Biochemist: The target is a DUF1659 domain-containing protein from Staphylococcus: MNGINQLTVTFSRSFAGPDGKVKNFSRRFANINPQATTEQIKAFKVALENMLGEQFTTIELNKSEIVH

The starting design is a nanobody, numbered sequentially along its chain: QVQLVESGGGLVQAGDSLRLSCAASGRTSSLFLTAWFRQAPGKEREFVAAIEADGQTMYYADSVRGRFTISKDNAKNTVNLRMNSLKSEDTAIYYCAASPRLDEDRLFSPSFYEYWGQGTQVTVSS

Co-folded model of the target and the binder:
């Protein structure tokens, strides 16, 4: 029985652009270990923020599954 | 591809307790956040409580803090809301909602959630 074989994690932040419209900034990471826990994903976010000098407010998960 | 079904609503007296359950089915493995919202007649849907997928981080509206407890039962794949010390102001349709996202600034808004149950009525008589 196949389970989840791909996890994509997106970290994003919204901000107001110069025109007053909401802009979205994101970094997407495909092929994350599908067994990664939410705690590991949060730790990854913090590490990435520190290395890039950025802050992200939103975490989004997308897991690919094989349905039998 | 996620279905949410609420249960446990009913008519109770002020001061009573009630426990709501939200059963999730389908492709639930990507869910990060599950929440309860409520809507009283003539009012907008308002946030009640939320819990992260790991069952360890919870968020509460000020109006229910100390009285309501959200919890997750991973074995049954349910999210429960225990409501103690109920007041007439708690009368509403209670909705379960879920999202594959987590954002501590946006989780209070109904628009943050992609999946919704049909709701269960809670009526608190004085």
């Amino acid at each position: 029985m196949n389970g989840i074989n791909q996890l994509t994690v997106t970290f994003s932040r919204s901000f107001a652009g110069p025109d007053g419209k909401v802009k979205n900034f994101s970094r997407r990471f495909a092929n994350i270990n599908p067994q990664a826990t939410t705690e590991q994903i949060k730790a990854f976010k913090v590490a990435l923020e520190n290395m890039l000098g950025e802050q992200f407010t939103t975490i989004e998960l997308n897991k690919s599954e094989i349905v039998h | 591809q996620v279905q949410l079904v609420e249960s446990g609503g009913g008519l109770v007296q002020a001061g009573d307790s009630l426990r709501l359950s939200c059963a999730a089915s389908g492709r639930t493995s990507s869910l990060f956040l599950t929440a309860w919202f409520r809507q009283a007649p003539g009012k907008e849907r308002e946030f009640v409580a939320a819990i992260e997928a790991d069952g360890q981080t919870m968020y509460y509206a000020d109006s229910v803090r100390g009285r309501f407890t959200i919890s997750k039962d991973n074995a049954k794949n349910t999210v429960n809301l225990r409501m103690n010390s109920l007041k007439s102001e708690d009368t509403a349709i209670y909705y379960c909602a879920a999202s594959p996202r987590l954002d501590e600034d946006r989780l209070f808004s109904p628009s943050f959630y992609e999946y919704w149950g049909q709701g269960t009525q809670v009526t608190v008589s004085s």

How does it sit?

Structural biologist: Its CDR3 runs along a target strand, pairing backbones with Ile59 and Leu61. CDR1 lies between that strand and a helix, while CDR2 faces the helix. All structures and outcomes here are inferred from predictions, not measured.

Biochemist: What does Ser29Ile do in the binder's CDR1?

Structural biologist: Ser29 hydrogen-bonds through its backbone to the target's Lys63. The candidate underperforms badly in silico against the starting design, with no reliable pose. Isoleucine keeps the backbone groups, so its branched bulk may disturb the loop.

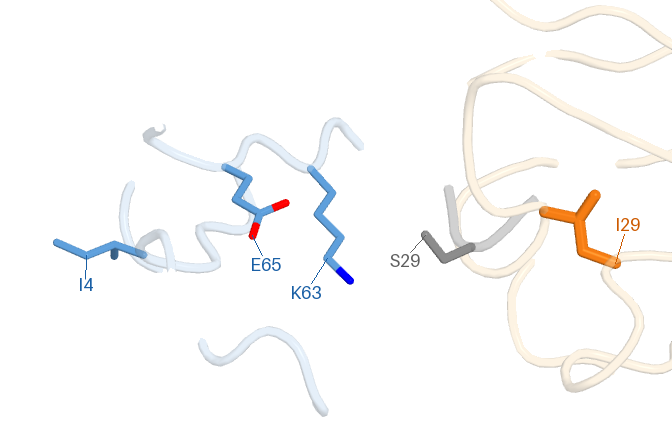
Ser29Ile near target Lys63, with the old side chain gray, the new one orange and target residues blue. The close-ups each come from a single predicted structure, whose polar contacts are dashed; a bond that most other predictions lack is treated as absent in the text.

Biochemist: And Pro100Tyr, in CDR3?

Structural biologist: Pro100 makes a backbone hydrogen bond with the target's Leu61. The modelled interface is essentially unchanged, so the starting design remains the parent sequence. Tyrosine keeps that bond and rests against target Glu60, apparently to little benefit.

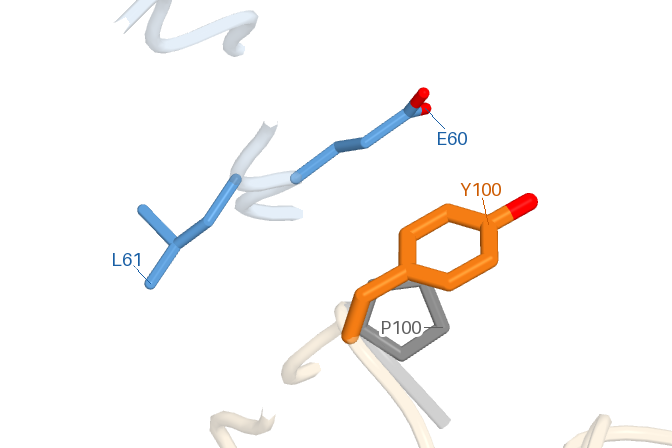
Pro100Tyr beside target Glu60 and Leu61.

Biochemist: What about Phe32Asp with Pro100Glu?

Structural biologist: Pro100 pairs with the strand, and CDR1's Phe32 nestles among the target's Thr38, Lys42, Ile59 and Leu61. The modelled interface deteriorates sharply, and no dependable pose emerges. Aspartate may be costly in that largely nonpolar patch, and glutamate may repel target Glu60; either could be responsible.

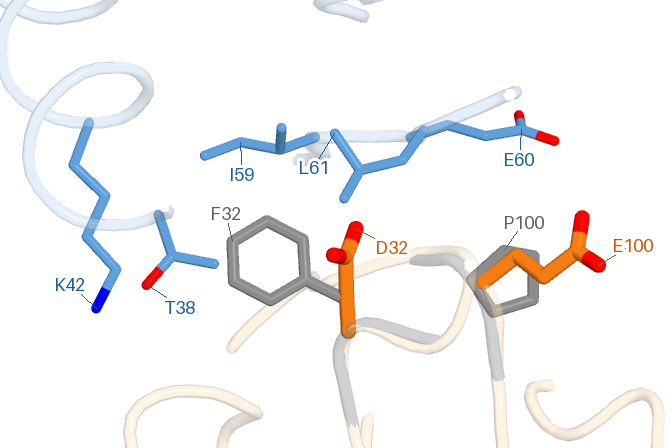
Phe32Asp and Pro100Glu laid onto the parent's pose, near target Ile59, Glu60 and Leu61.

Biochemist: Suppose Phe32Met is combined with Arg101Ile?

Structural biologist: Phe32 bridges helix and strand, while CDR3's Arg101 lies against the target's Thr58 and Glu60. This pair underperforms heavily in silico, leaving the placement uncertain. Methionine lacks the flat ring and isoleucine removes a positive charge near Glu60, but their effects cannot be separated.

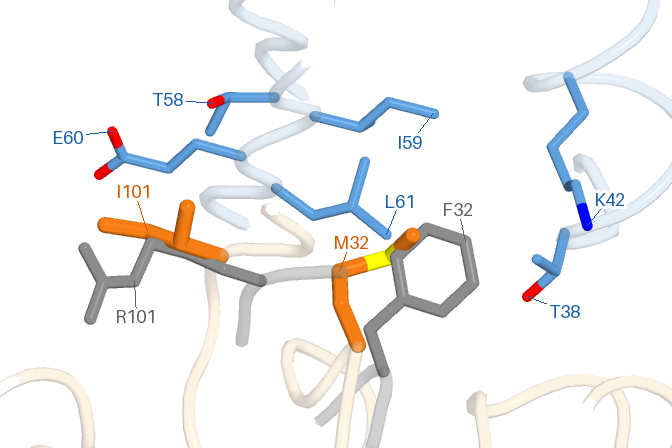
Phe32Met and Arg101Ile with target Lys42, Thr58, Glu60 and Leu61.

Biochemist: And Phe32Leu with Arg101Lys?

Structural biologist: These replace the same bridging ring and the same arginine over the strand. The candidate performs about like the parent sequence in silico and is not kept. Leucine reaches target Ile59 and Leu61 but not the helix, and lysine still covers Thr58 and Glu60. Retaining nonpolar bulk and positive charge may be enough.

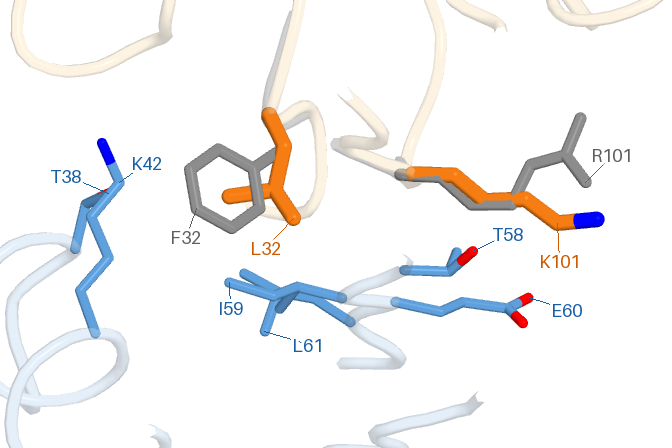
Phe32Leu and Arg101Lys with target Thr58, Ile59, Glu60 and Leu61.

Biochemist: How do Pro100Gly and Leu102Val fare together?

Structural biologist: The binder's Pro100 and Leu102 pair with the backbones of target Leu61 and Ile59, respectively. The modelled interface deteriorates severely, with no trustworthy pose. Glycine might loosen the loop, or the shorter valine might fit poorly.

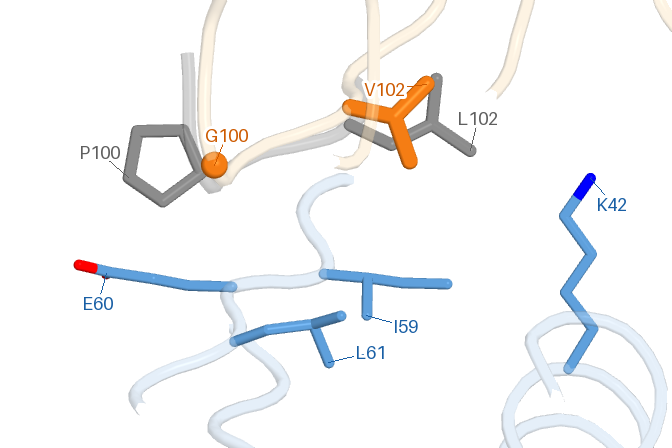
Pro100Gly and Leu102Val near target Lys42, Ile59 and Leu61.

Biochemist: What happens with Ser30Tyr and Phe32Ser?

Structural biologist: Ser30 hydrogen-bonds to the backbone of target Lys63, and Phe32 fills the space between helix and strand. In silico, the candidate underperforms by a wide margin and finds no convincing placement. Tyrosine could crowd the strand, while serine probably leaves the nonpolar patch uncovered.

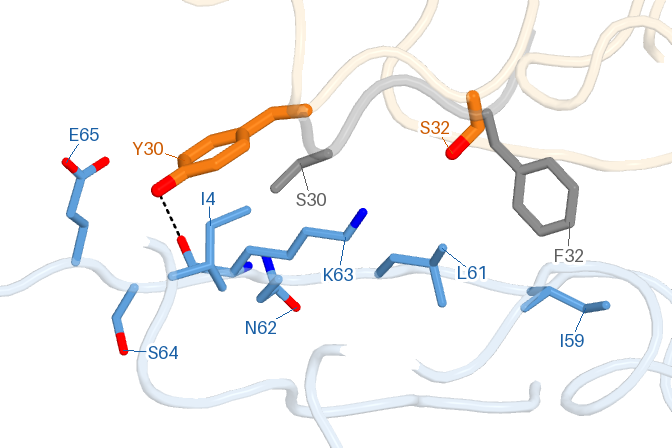
Ser30Tyr and Phe32Ser near target Ile59, Leu61 and Lys63.

Biochemist: And Pro100Asn with Arg101Val?

Structural biologist: Pro100 bonds to target Leu61, and Arg101 covers Thr58 and Glu60. The modelled interface deteriorates greatly, and the pose is unresolved. As in the Arg101Ile candidate, a short, branched, uncharged residue takes position 101, which is suggestive, but both candidates carry another substitution.

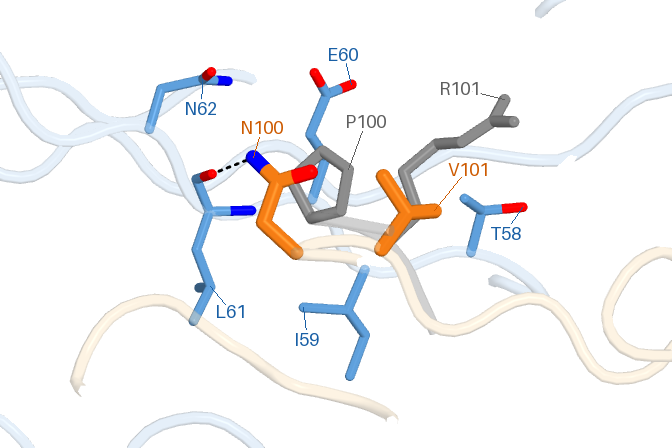
Pro100Asn and Arg101Val along target Thr58, Glu60 and Leu61.

Biochemist: What does Asp54Ser do in CDR2?

Structural biologist: Asp54 sits close to Glu39 on the target's helix, and both are negative. The candidate outperforms the parent sequence in silico and takes its place. Ser54 touches and hydrogen-bonds to Glu39, and its backbone bonds to target Thr38. Exchanging repulsion for a hydrogen bond probably explains the gain, although the binder's Glu52 now lies near Glu39.

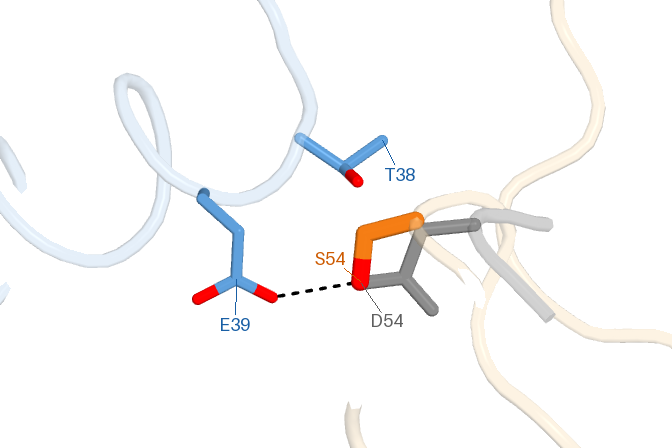
Asp54Ser beside target Thr38 and Glu39.

Biochemist: On that parent, what about Ser99Thr with Leu102Phe?

Structural biologist: Ser99 has no consistent target contact, while Leu102 leans on target Lys42 and pairs with Ile59's backbone. The modelled interface improves, so both substitutions enter the parent sequence. Phe102 retains those contacts and also packs against Ile59, and the binder's Glu52 gains a hydrogen bond to Thr38. The larger ring plausibly fills the space better, but Thr99, still without steady contact, could help by shaping the loop.

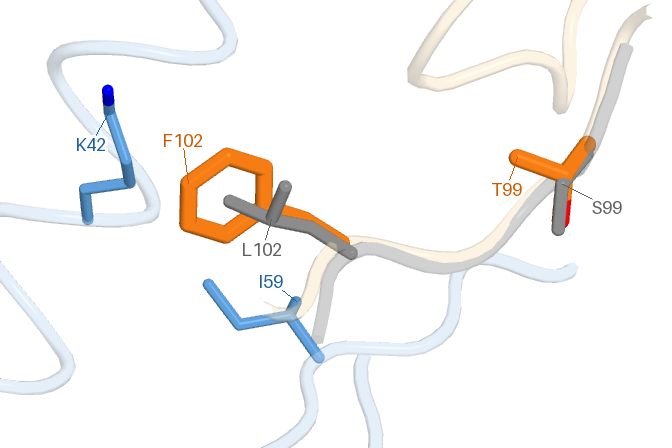
Ser99Thr and Leu102Phe with target Lys42 and Ile59.

Biochemist: How does Glu52Thr turn out in CDR2?

Structural biologist: Glu52 forms a salt bridge with target Lys42 and packs and hydrogen-bonds against Thr38, though it is near the like-charged Glu39. Without it, the modelled interface deteriorates steeply. Threonine hydrogen-bonds to Glu39 but loses the links to Lys42 and Thr38, which seem worth far more than relieving the repulsion.

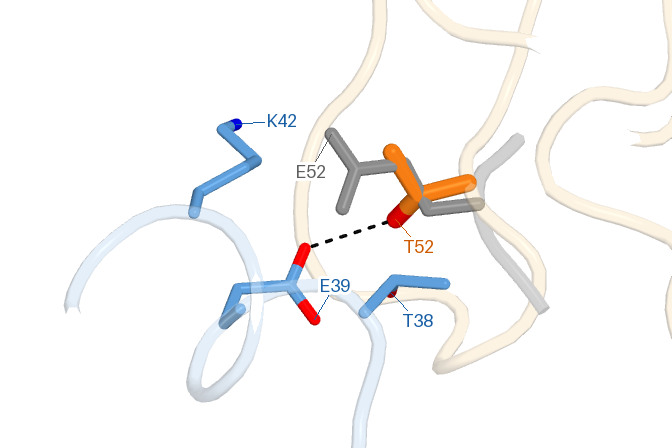
Glu52Thr with target Thr38, Glu39 and Lys42.

Biochemist: And Leu31Met together with Phe102Tyr?

Structural biologist: CDR1's Leu31 only grazes target Leu61, while Phe102 lies against Lys42 and Ile59. Little changes in silico, and the parent sequence stays. Methionine grazes Leu61 too, and tyrosine keeps the ring's contacts, so both look like conservative replacements.

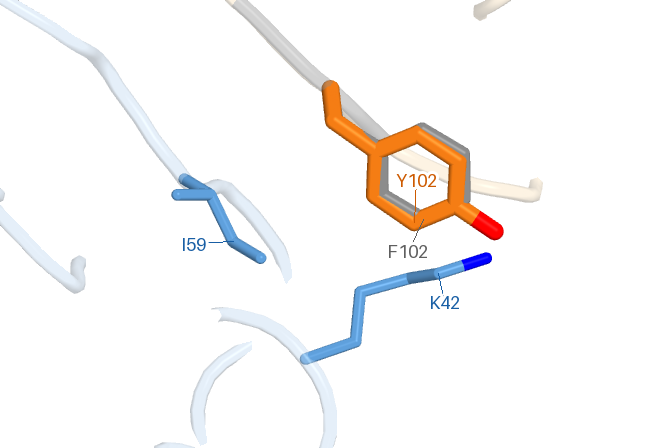
Phe102Tyr beside target Lys42 and Ile59.

Biochemist: What about Phe102Tyr alone?

Structural biologist: It replaces that same ring against target Lys42 and Ile59, and the modelled interface holds level. Packing and backbone pairing persist, suggesting that the hydroxyl is accommodated but adds nothing. Phenylalanine stays.

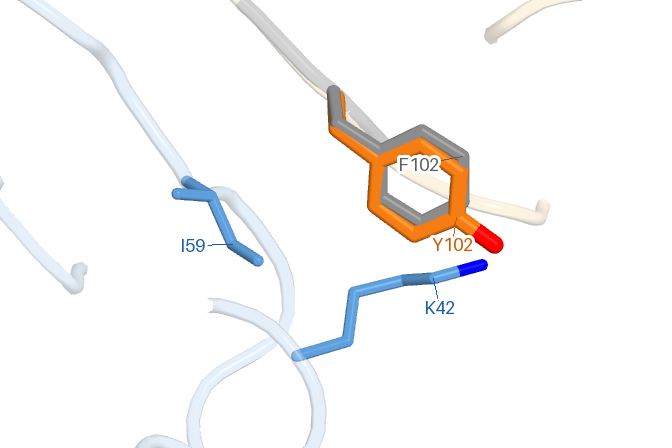
Phe102Tyr as a single substitution, near target Lys42 and Ile59.

Biochemist: What comes of Phe32Leu with Arg106Gly?

Structural biologist: Phe32 spans helix and strand, whereas CDR3's Arg106 just brushes target Thr58. The candidate markedly underperforms the parent sequence in silico. Leucine again misses the helix, glycine makes no steady contact, and the binder's Glu52 loses Thr38. Since leucine is tolerated alongside Arg101Lys, glycine may be destabilizing CDR3, but the parents differ, so that remains uncertain.

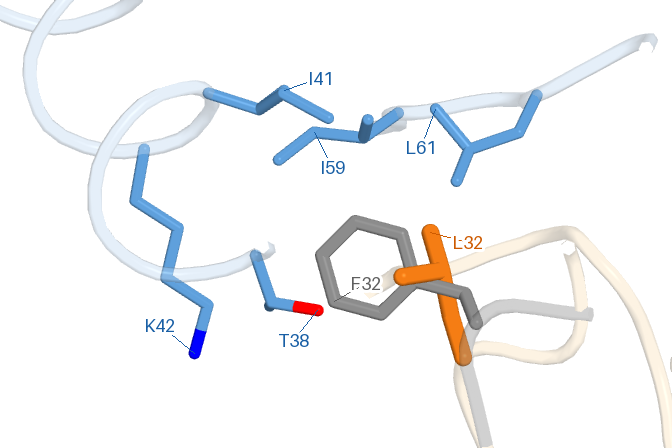
Phe32Leu among target Thr38, Lys42, Ile59 and Leu61.

Biochemist: And Leu31Ser?

Structural biologist: Leu31 has only its glancing contact with target Leu61. The modelled interface deteriorates drastically, with no credible pose. That contact hardly explains it. Given that methionine is tolerated, a sizeable nonpolar side chain may support the binder's own loops.

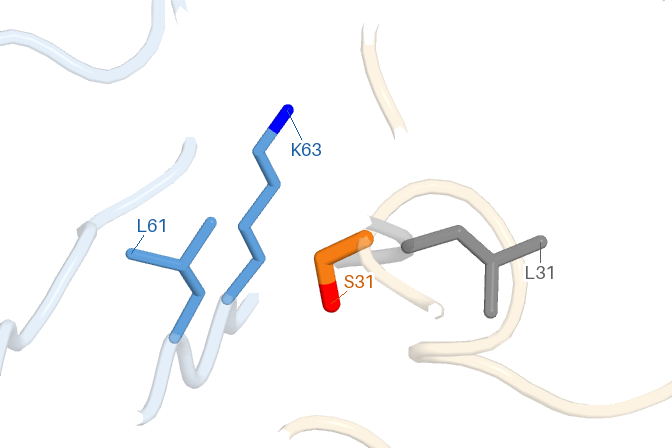
Leu31Ser near target Leu61 and Lys63.

Biochemist: What does Pro100Asn do by itself?

Structural biologist: Pro100 supplies the backbone bond to target Leu61. The candidate neither outperforms nor underperforms appreciably in silico and is not retained. Asparagine preserves that bond and adds one to Leu61's backbone. This points toward Arg101Val as the trouble in the earlier pair, though the parent has since changed.

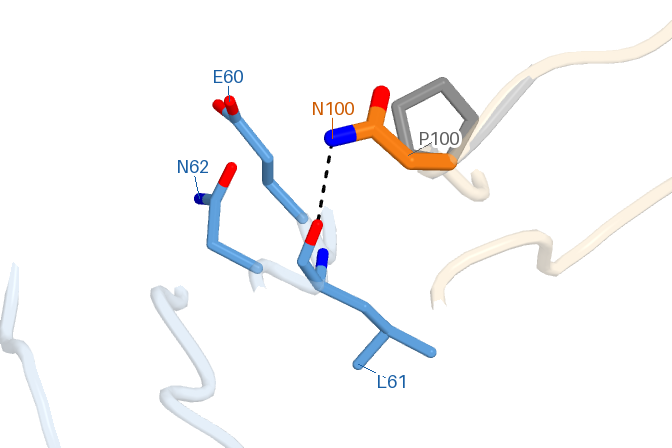
Pro100Asn beside target Glu60, Leu61 and Asn62.

Biochemist: Which design is best overall?

Structural biologist: The one carrying Asp54Ser, Ser99Thr and Leu102Phe. It far outperforms the starting design in silico, and its interface is confidently predicted: QVQLVESGGGLVQAGDSLRLSCAASGRTSSLFLTAWFRQAPGKEREFVAAIEASGQTMYYADSVRGRFTISKDNAKNTVNLRMNSLKSEDTAIYYCAATPRFDEDRLFSPSFYEYWGQGTQVTVSS

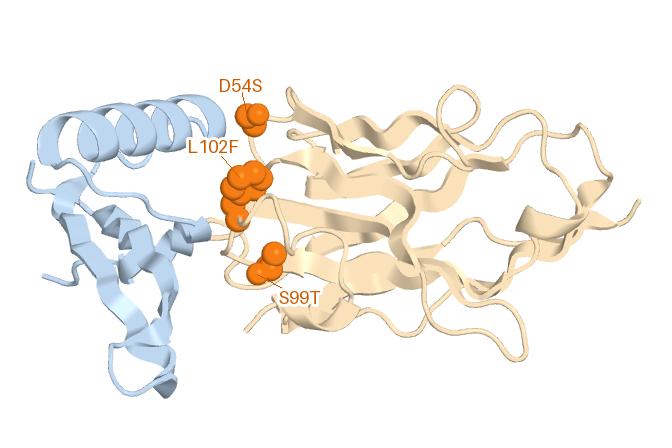
The final complex, with the target pale blue, the binder pale orange and side chains that differ from the start as orange spheres.

Biochemist: So what does this target want from a binder?

Structural biologist: The predictions favor backbone pairing with its strand at Ile59 and Leu61, through binder positions 102 and 100, with Asp103 hydrogen-bonding to target Thr58. Position 100 accepts proline, tyrosine or asparagine. Between helix and strand, they favor phenylalanine at 32 and an aromatic ring at 102, though the latter's gain comes together with Thr99.

Facing the helix, they favor the binder's Glu52 against target Lys42, and a small, neutral hydrogen-bonding residue at 54 beside Glu39. A long, positive side chain at 101 appears to suit target Glu60. In CDR1, they favor serines at 29 and 30 near target Lys63, and leucine or methionine at 31.

They argue against isoleucine at 29, serine at 31, threonine at 52 and aspartate at 54. Less certainly, since the evidence comes from paired substitutions, they also discourage small polar residues at 32, branched nonpolar ones at 101 and glycine at 100 or 106.